Client: The target is 30S ribosomal protein S6 from Phascolarctobacterium: MRKEYEMVFIVKPIEKKQFEVAIQKIENIITDNGDDIKVTERWGKKHIAYQINGFNEGLFAFIIFQAEDKTVKNLEKMINHTDEIIQNMIIRKEMESSKQLYRLK

The starting minibinder is: SKEEIAELAAKLLEEIEKNGSNIVTIVVNGKTYTITIPEELVEQVISLYKDGESSRGKLIAVFLLADYLQEKIKQQQ

Co-folded model of the target and the binder:
Amino acid sequence: MRKEYEMVFIVKPIEKKQFEVAIQKIENIITDNGDDIKVTERWGKKHIAYQINGFNEGLFAFIIFQAEDKTVKNLEKMINHTDEIIQNMIIRKEMESSKQLYRLK
Amino acid sequence: SKEEIAELAAKLLEEIEKNGSNIVTIVVNGKTYTITIPEELVEQVISLYKDGESSRGKLIAVFLLADYLQEKIKQQQ
């Protein structure tokens, strides 16, 4: 069953080439499974008010996609092997759920 | 899990905005943690959260707070 997901991830600020590579790898995993990318946004370099892996800034990207759960598991697996991605979060969007903790629209 | 921490972070953001407090108490796996959130981070996440023009600001705010909380929980274990 395909569900809508939102993803944020951060790439090391000194890895600008790898930022684009990471976005492409994520998009390829989604499309290779026949799933749909709805939005890809490059937020660029942003300050972080605490340190992540010693960095006070990072290259932020945001992706909305519709996919099967196995695609999310494949993304998590790839991210675990991608040192340039210093943090990520993938959240399933629930349009009618009382469990929706933040406004997604 | 990250999803559980994200839900907690979203709830805490509403509380922080209302009360202005940078000290939170959370329960994870039956263990209580008291975590002080840096004032700069509080300002950053509240600014992102209140920029309600798009859900992206709220998602970033939740993401940053959740990541900070997860790291601090790990450090206290």
């Amino acid at each position: 069953m395909r569900k809508e997901y939102e993803m944020v991830f951060i790439v090391k600020p000194i890895e600008k080439k790898q930022f684009e590579v990471a976005i492409q790898k994520i998009e390829n995993i989604i499309t290779d499974n026949g799933d749909d990318i709805k939005v890809t946004e490059r937020w660029g370099k942003k300050h972080i008010a605490y340190q992540i892996n010693g960095f006070n800034e990072g290259l932020f990207a945001f992706i909305i996609f519709q996919a099967e759960d196995k695609t999310v598991k494949n993304l998590e697996k790839m991210i675990n092997h991608t040192d340039e991605i210093i943090q990520n979060m993938i959240i399933r969007k629930e349009m009618e759920s009382s469990k929706q903790l933040y406004r997604l629209k | 899990s990250k999803e559980e921490i994200a839900e907690l972070a979203a709830k805490l953001l509403e509380e922080i905005e209302k009360n202005g407090s940078n000290i939170v108490t959370i329960v994870v796996n039956g263990k209580t943690y008291t975590i002080t959130i840096p004032e700069e981070l509080v300002e950053q996440v509240i600014s992102l959260y209140k920029d309600g023009e798009s859900s992206r600001g709220k998602l970033i705010a939740v993401f940053l707070l959740a990541d900070y909380l997860q790291e601090k929980i790990k450090q206290q274990q």

Consultant: Every structure and binding outcome here is a prediction, with no experimental measurement behind it.

Client: The binder's Lys2 only grazes target Gln87 and Asn88. What's the verdict on Lys2 to Asp?

Consultant: Neutral: predicted binding is about the same, so the starting design stays. The binder shifts, with Asp2 meeting target Met89 and hydrogen-bonding to the backbone of Ile90, for no net benefit.

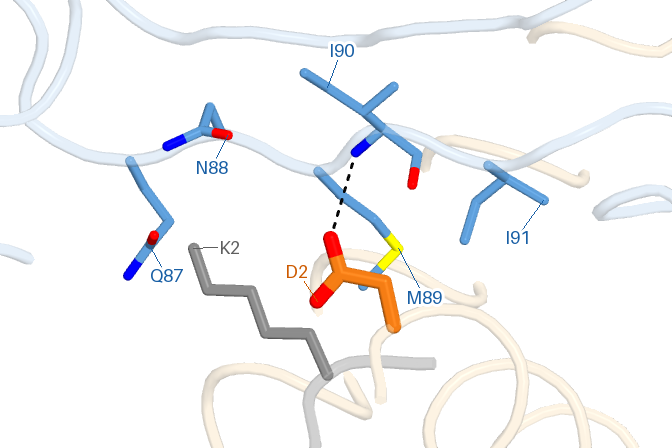
Lys2 to Asp near target Gln87, Asn88, Met89 and Ile90, with the old side chain gray, the new one orange and target residues blue. Here and below, any dashes link polar atoms that lie close in one sampled model; a bond that most other predictions lack is treated as absent in the text.

Client: Binder Leu48, in helix 2, has no lasting target contact. Would Leu48 to Glu tighten or loosen the grip?

Consultant: Tighten it, in the prediction, making this the best design so far. Glu48 forms a salt bridge with target Lys46. That opposite charge probably outweighs the loss of binder Arg56's bridge to target Glu41.

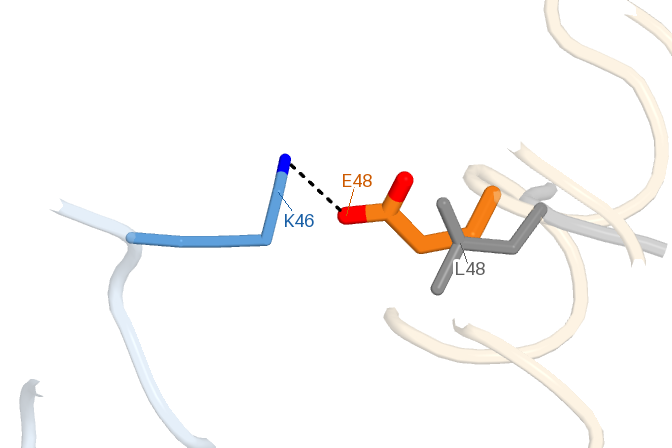
Leu48 to Glu beside target Lys46.

Client: Binder Ala10 just brushes target Tyr102. Would Ala10 to Met hurt how this binder sticks?

Consultant: No, no real effect is expected, and Ala10 stays. The longer methionine finds no steady partner on the target.

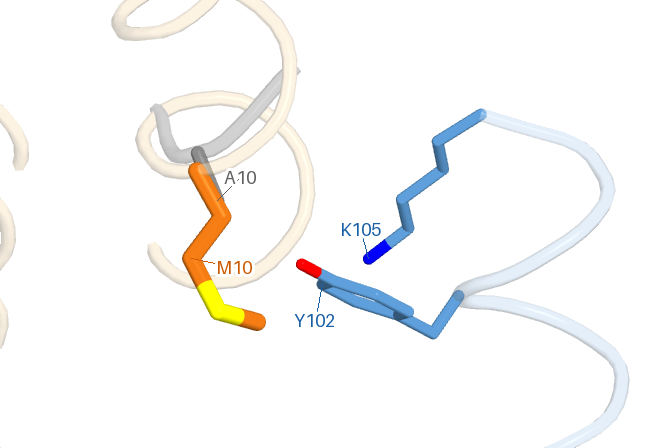
Ala10 to Met, with target Tyr102 and Lys105.

Client: Binder Leu41 rests against target Ala49 and Tyr50. What's the verdict on Leu41 to Phe?

Consultant: Unfavourable, with weaker predicted binding, so it's dropped. Phe41 reaches the same residues, but binder Leu64 and Asp67 stop packing against Tyr50. The bulky ring may disturb how that target loop meets helix 3.

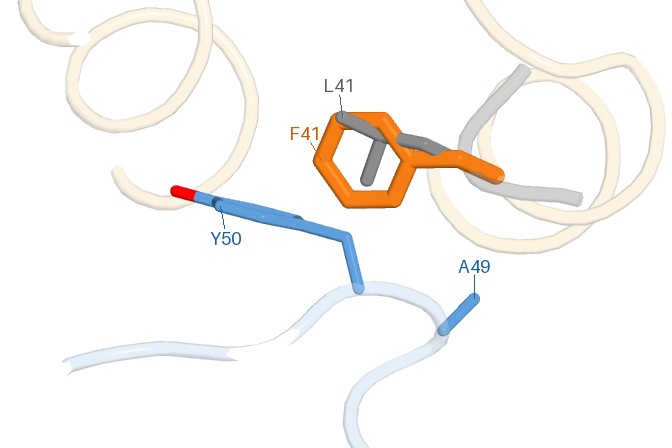
Leu41 to Phe beside target Ala49 and Tyr50.

Client: Binder Tyr68 also leans on target Tyr50. Would Tyr68 to Lys tighten or loosen the grip?

Consultant: Loosen it sharply, by the prediction, so Tyr68 stays. No reliable bound arrangement emerges. A flexible, charged chain is probably a poor substitute for an aromatic ring against Tyr50.

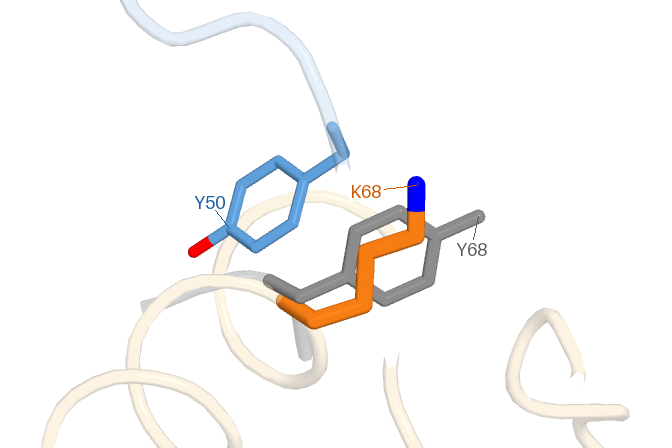
Tyr68 to Lys beside target Tyr50.

Client: In binder helix 3, Ser55 has no steady contact and Leu59 touches target Phe62. Would Ser55 to Arg with Leu59 to Ile hurt?

Consultant: No, they're predicted to help, actually, and both enter the best design so far. Arg55 forms a salt bridge with target Glu6, while Ile59 sits against Val8, Trp43 and Phe62 on the target's strands. Charge pairing and fuller hydrophobic packing are both plausible reasons, and I can't separate them.

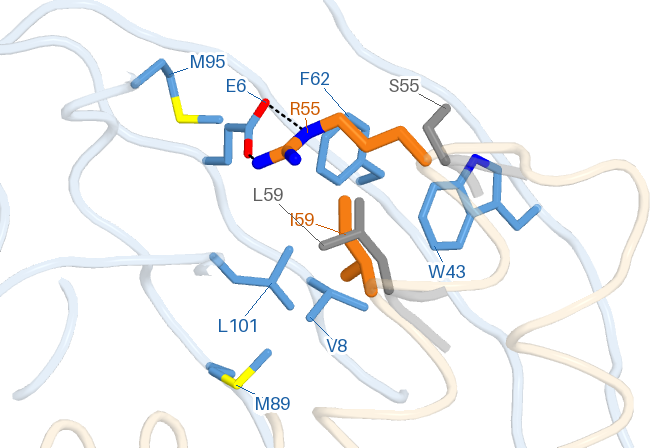
Ser55 to Arg and Leu59 to Ile, with target Glu6, Val8, Trp43 and Phe62.

Client: Binder Lys2 skims target Gln87 and Asn88. Binder Leu64 nestles against target Tyr50 and Phe60, its backbone hydrogen-bonded to Tyr50. What's the verdict on Lys2 to Tyr with Leu64 to Arg?

Consultant: Very unfavourable: predicted binding is far weaker, and neither is kept. The binder finds no convincing placement. I suspect the charge brought between those aromatic rings, though the paired edit leaves that unproven.

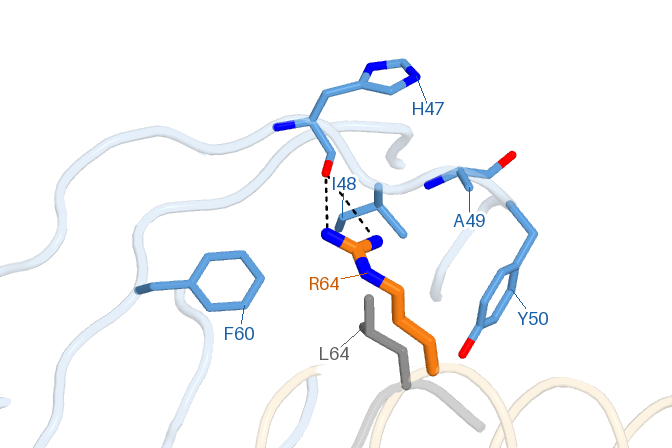
Leu64 to Arg, with target Tyr50 and Phe60.

Client: Binder Leu41 contacts target Ala49 and Tyr50, and binder Asp67 hydrogen-bonds to target Tyr50 and Gln87. Would Leu41 to Met with Asp67 to Pro tighten or loosen the grip?

Consultant: Loosen it greatly in the model, so both are discarded. The binder shifts, Met41 retains only Tyr50, Pro67 hardly reaches Gln87, and binder Leu64 loses its aromatic packing. Proline tends to break helices and can't make aspartate's side-chain bonds, though Met41 may share the blame.

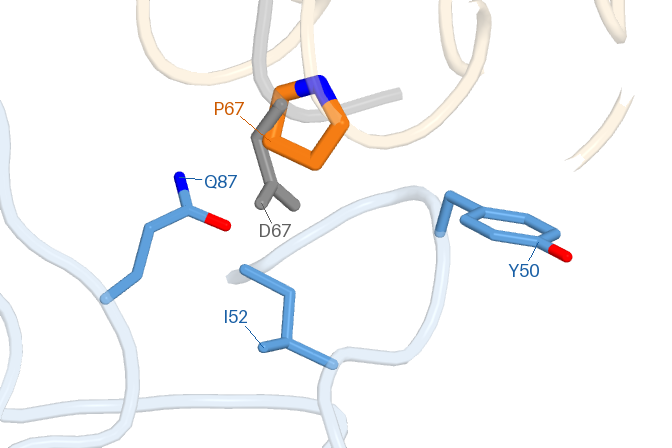
Asp67 to Pro, with target Tyr50, Ile52 and Gln87.

Client: Binder Glu7 grazes target Leu104. Binder Arg56 lies on target Trp43 and bonds to its backbone, close to the like-charged Lys46. Would Glu7 to Gln with Arg56 to Val hurt?

Consultant: Yes, they're predicted to hurt, and neither stays. Gln7 only brushes target Gln100 through Tyr102, and Val56 keeps the Trp43 packing without the hydrogen bond. The binder moves and its Glu48 salt bridge breaks. Those losses may outweigh any relief from charge repulsion.

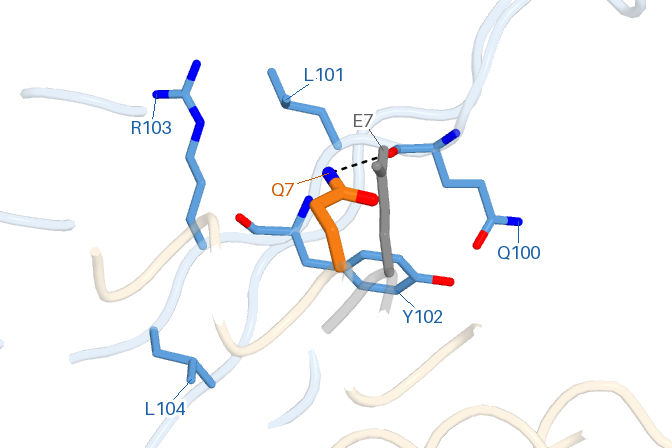
Glu7 to Gln, with target Gln100, Leu101, Tyr102 and Leu104.

Client: Binder Ile5 has no regular target contact, while binder Phe63 spans target Val8, Ile10, Phe60, Gln87, Asn88 and Met89. What's the verdict on Ile5 to Tyr with Phe63 to Gln?

Consultant: Unfavourable, with weaker computed binding, so both go. Tyr5 finds no partner either, and Gln63 holds only Val8, Ile10 and Met89. The likelier cause is a polar amide replacing a broad ring on this largely hydrophobic patch.

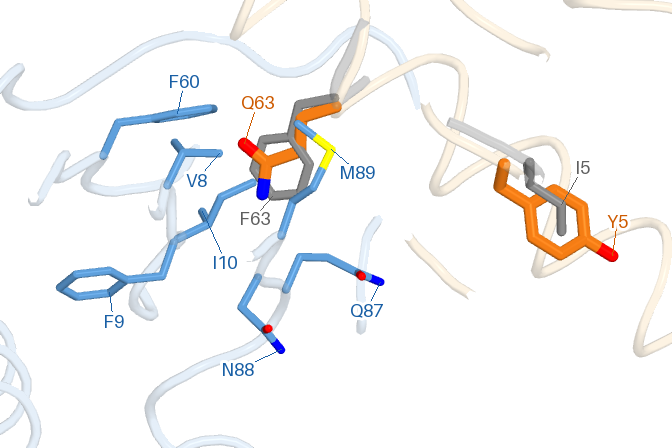
Phe63 to Gln and Ile5 to Tyr, with target Val8, Ile10, Phe60 and Met89.

Client: Binder Gln44 hydrogen-bonds to the backbone of target His47 and Ala49, and binder Glu48 pairs with target Lys46. Would Gln44 to Met with Glu48 to Lys tighten or loosen the grip?

Consultant: Loosen it severely, the prediction says, and both are rejected. No dependable complex forms. Methionine can't replace the amide's hydrogen bonds, and lysine would repel Lys46, so either could be responsible.

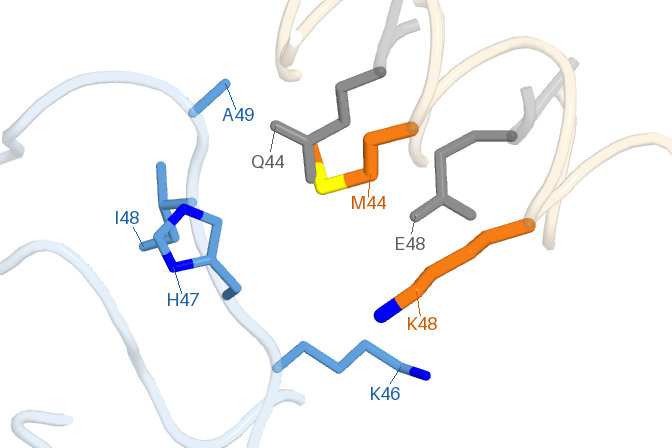
Gln44 to Met and Glu48 to Lys, with target Lys46, His47 and Ala49.

Client: Binder Ala6 lightly touches target Met89. Binder Glu40 bonds to target His47 and rests on Ala49. Would Ala6 to Val with Glu40 to Asp hurt?

Consultant: No, likely no real effect on predicted binding, and neither is adopted. Val6 settles against target Met89 and Ser97, while the shorter Asp40 loses the His47 bond. These may cancel, or both may matter little.

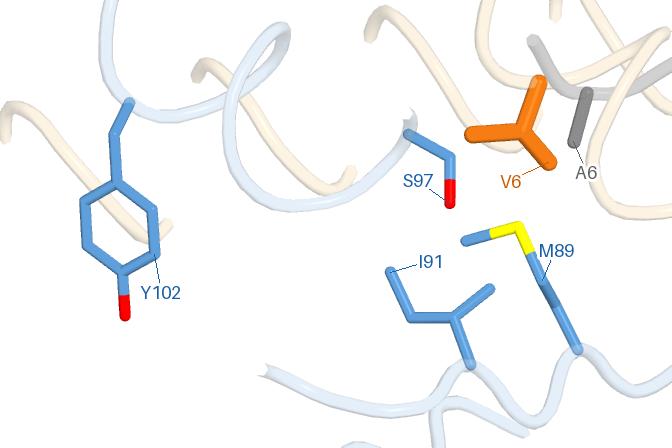
Ala6 to Val, with target Met89 and Ser97.

Client: Binder Glu3 has no stable target contact, and binder Leu64 sits against target Tyr50 and Phe60. What's the verdict on Glu3 to Arg with Leu64 to Tyr?

Consultant: Strongly unfavourable for predicted binding, so neither is kept. There's no trustworthy docked structure to read. Tyrosine's hydroxyl may suit that hydrophobic site poorly, but the charge reversal at position 3 could also matter.

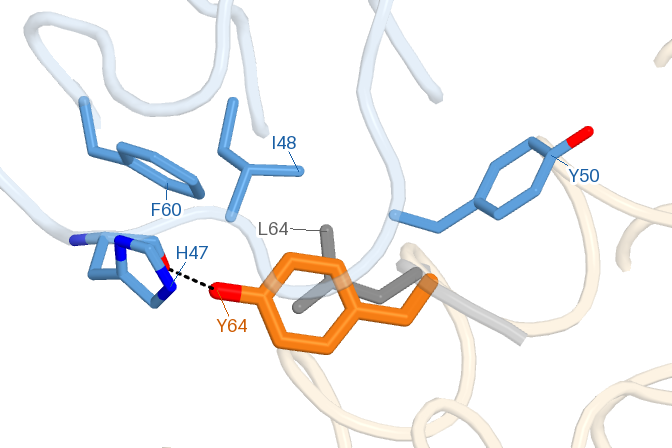
Leu64 to Tyr, with target Tyr50 and Phe60.

Client: Neither Ser1 nor Glu71 of the binder consistently reaches the target. Would Ser1 to Asp with Glu71 to Gln tighten or loosen the grip?

Consultant: Tighten it, as modelled, and both join the best design so far. The binder shifts, and Gln71 lies against target Tyr50 and hydrogen-bonds to the backbone of Gln51. An amide can donate a hydrogen bond where a carboxylate can't, which may explain the gain. Asp1 makes no steady contact, though it could help indirectly.

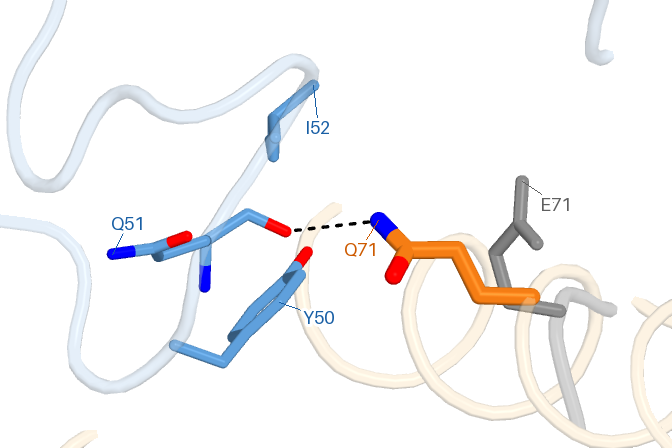
Glu71 to Gln, with target Tyr50, Gln51 and Ile52.

Client: Binder Leu64 still contacts target Tyr50 and Phe60. Would Leu64 to Phe alone hurt?

Consultant: No, predicted binding hardly moves, and Leu64 stays. Phe64 keeps those contacts and adds target Ile48, while nearby binder residues gain some contacts and lose others. A nonpolar ring seems to fit, which suggests size alone doesn't explain the Arg64 and Tyr64 designs.

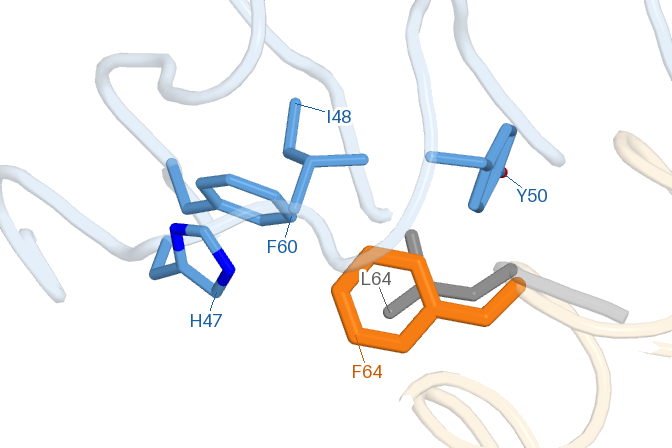
Leu64 to Phe, with target Ile48, Tyr50 and Phe60.

Client: Binder Lys2 now rests on target Leu104 and Lys105, and binder Asp67 bonds to target Tyr50 and Gln87. What's the verdict on Lys2 to Asn with Asp67 to Thr?

Consultant: Neutral. Predicted binding is essentially unchanged, so neither carries forward. The binder shifts, bringing Asn2 to target Met89 and the Ile90 backbone, while Thr67 merely packs against Gln87. Asp67's hydrogen bonds therefore look replaceable, at least alongside these new contacts.

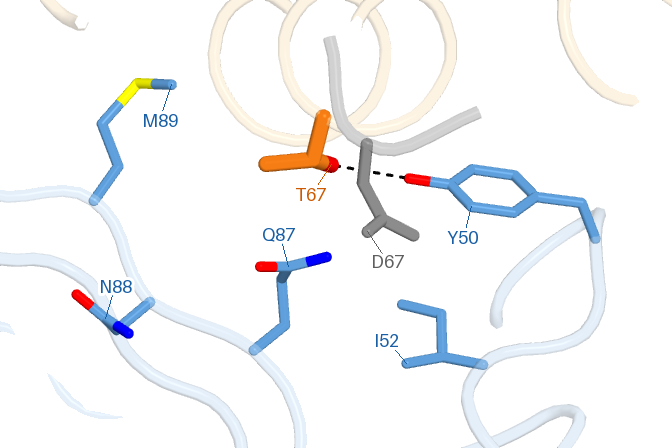
Asp67 to Thr, with target Tyr50 and Gln87.

Client: Binder Ile59 now touches target Val8, Phe62 and Ile91. Would Ile59 to Val tighten or loosen the grip?

Consultant: Neither, likely, going by the prediction, so Ile59 remains. Val59 trades Ile91 for target Trp43. This patch seems to accept either branched hydrophobic side chain.

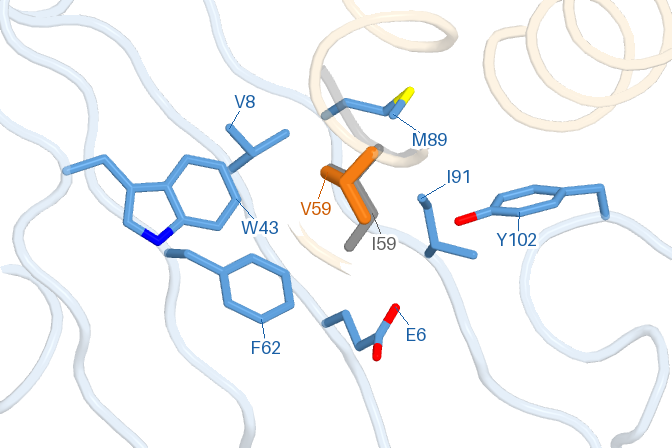
Ile59 to Val, with target Val8, Trp43, Phe62 and Ile91.

Client: Binder Ala6 now meets target Tyr102, and binder Tyr68 lies on target Tyr50. Would Ala6 to Phe with Tyr68 to Arg hurt?

Consultant: Yes, they're predicted to hurt badly, and both are dropped. Phe6 reaches target Met89, Ile91, Leu101 and Tyr102, and Arg68 still touches Tyr50, but the binder shifts and its Gln71 loses the bond to target Gln51. As with Lys68, swapping the ring for a positive charge looks costly, though Phe6 may contribute.

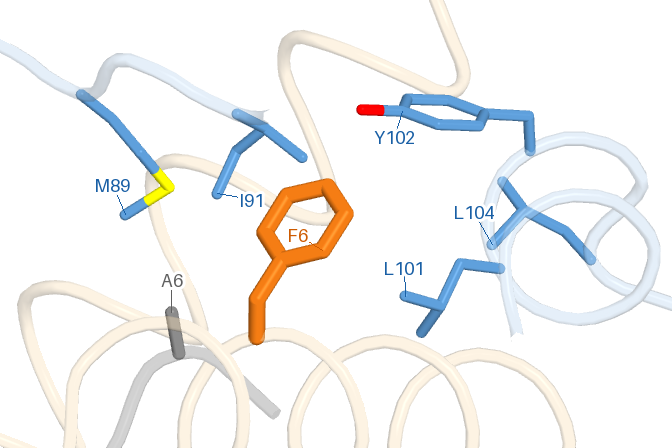
Ala6 to Phe, with target Met89, Ile91, Leu101 and Tyr102.

Client: Binder Lys2 lies against target Leu104 and Lys105. What's the verdict on Lys2 to Leu?

Consultant: Neutral, with much the same predicted binding, so Lys2 stays. Leu2 touches the same residues, suggesting that charge matters little here.

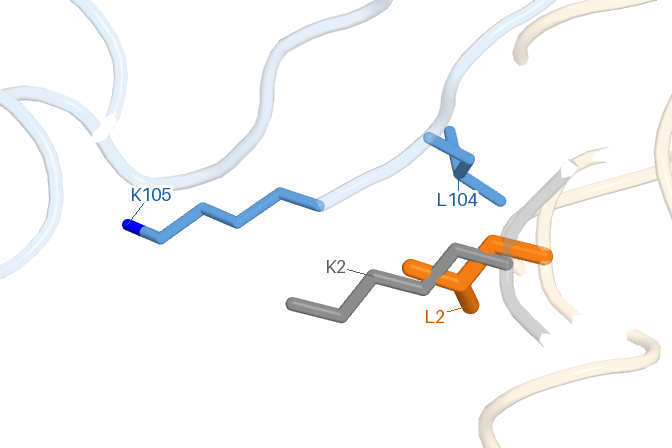
Lys2 to Leu beside target Leu104 and Lys105.

Client: Which design is best overall?

Consultant: The one carrying Asp1, Glu48, Arg55, Ile59 and Gln71. It's predicted to bind far better than the start, with a confidently modelled interface: DKEEIAELAAKLLEEIEKNGSNIVTIVVNGKTYTITIPEELVEQVISEYKDGESRRGKIIAVFLLADYLQQKIKQQQ

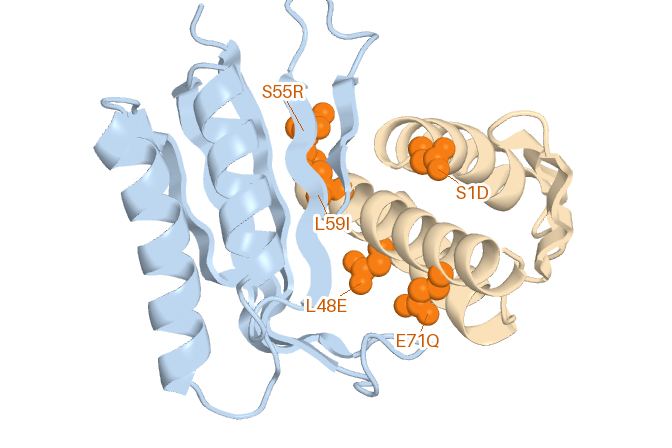
The whole final complex, with the target pale blue, the binder pale orange and side chains that differ from the start as orange spheres.

Client: So what does this target want from a binder?

Consultant: The predictions favor hydrophobic side chains from helix 3 on the target's strands: binder Phe63 over target Val8, Ile10, Phe60 and Met89, and Ile or Val at binder position 59. Around target Tyr50, they favor binder Leu41, Leu or Phe at 64, and aromatic Tyr68.

At the edges, they favor complementary charges, with binder Glu48 facing target Lys46 and binder Arg55 facing target Glu6. The best design also uses binder Gln44 and Gln71 to hydrogen-bond to the target's backbone, and binder Arg56 to cover target Trp43. Binder positions 2 and 10 look tolerant.

They disfavor Phe at binder position 41 and Lys at 68. With less certainty, since these came in paired edits, they argue against Lys at 48, Val at 56, polar side chains at 63 or 64, proline at 67 and Arg at 68.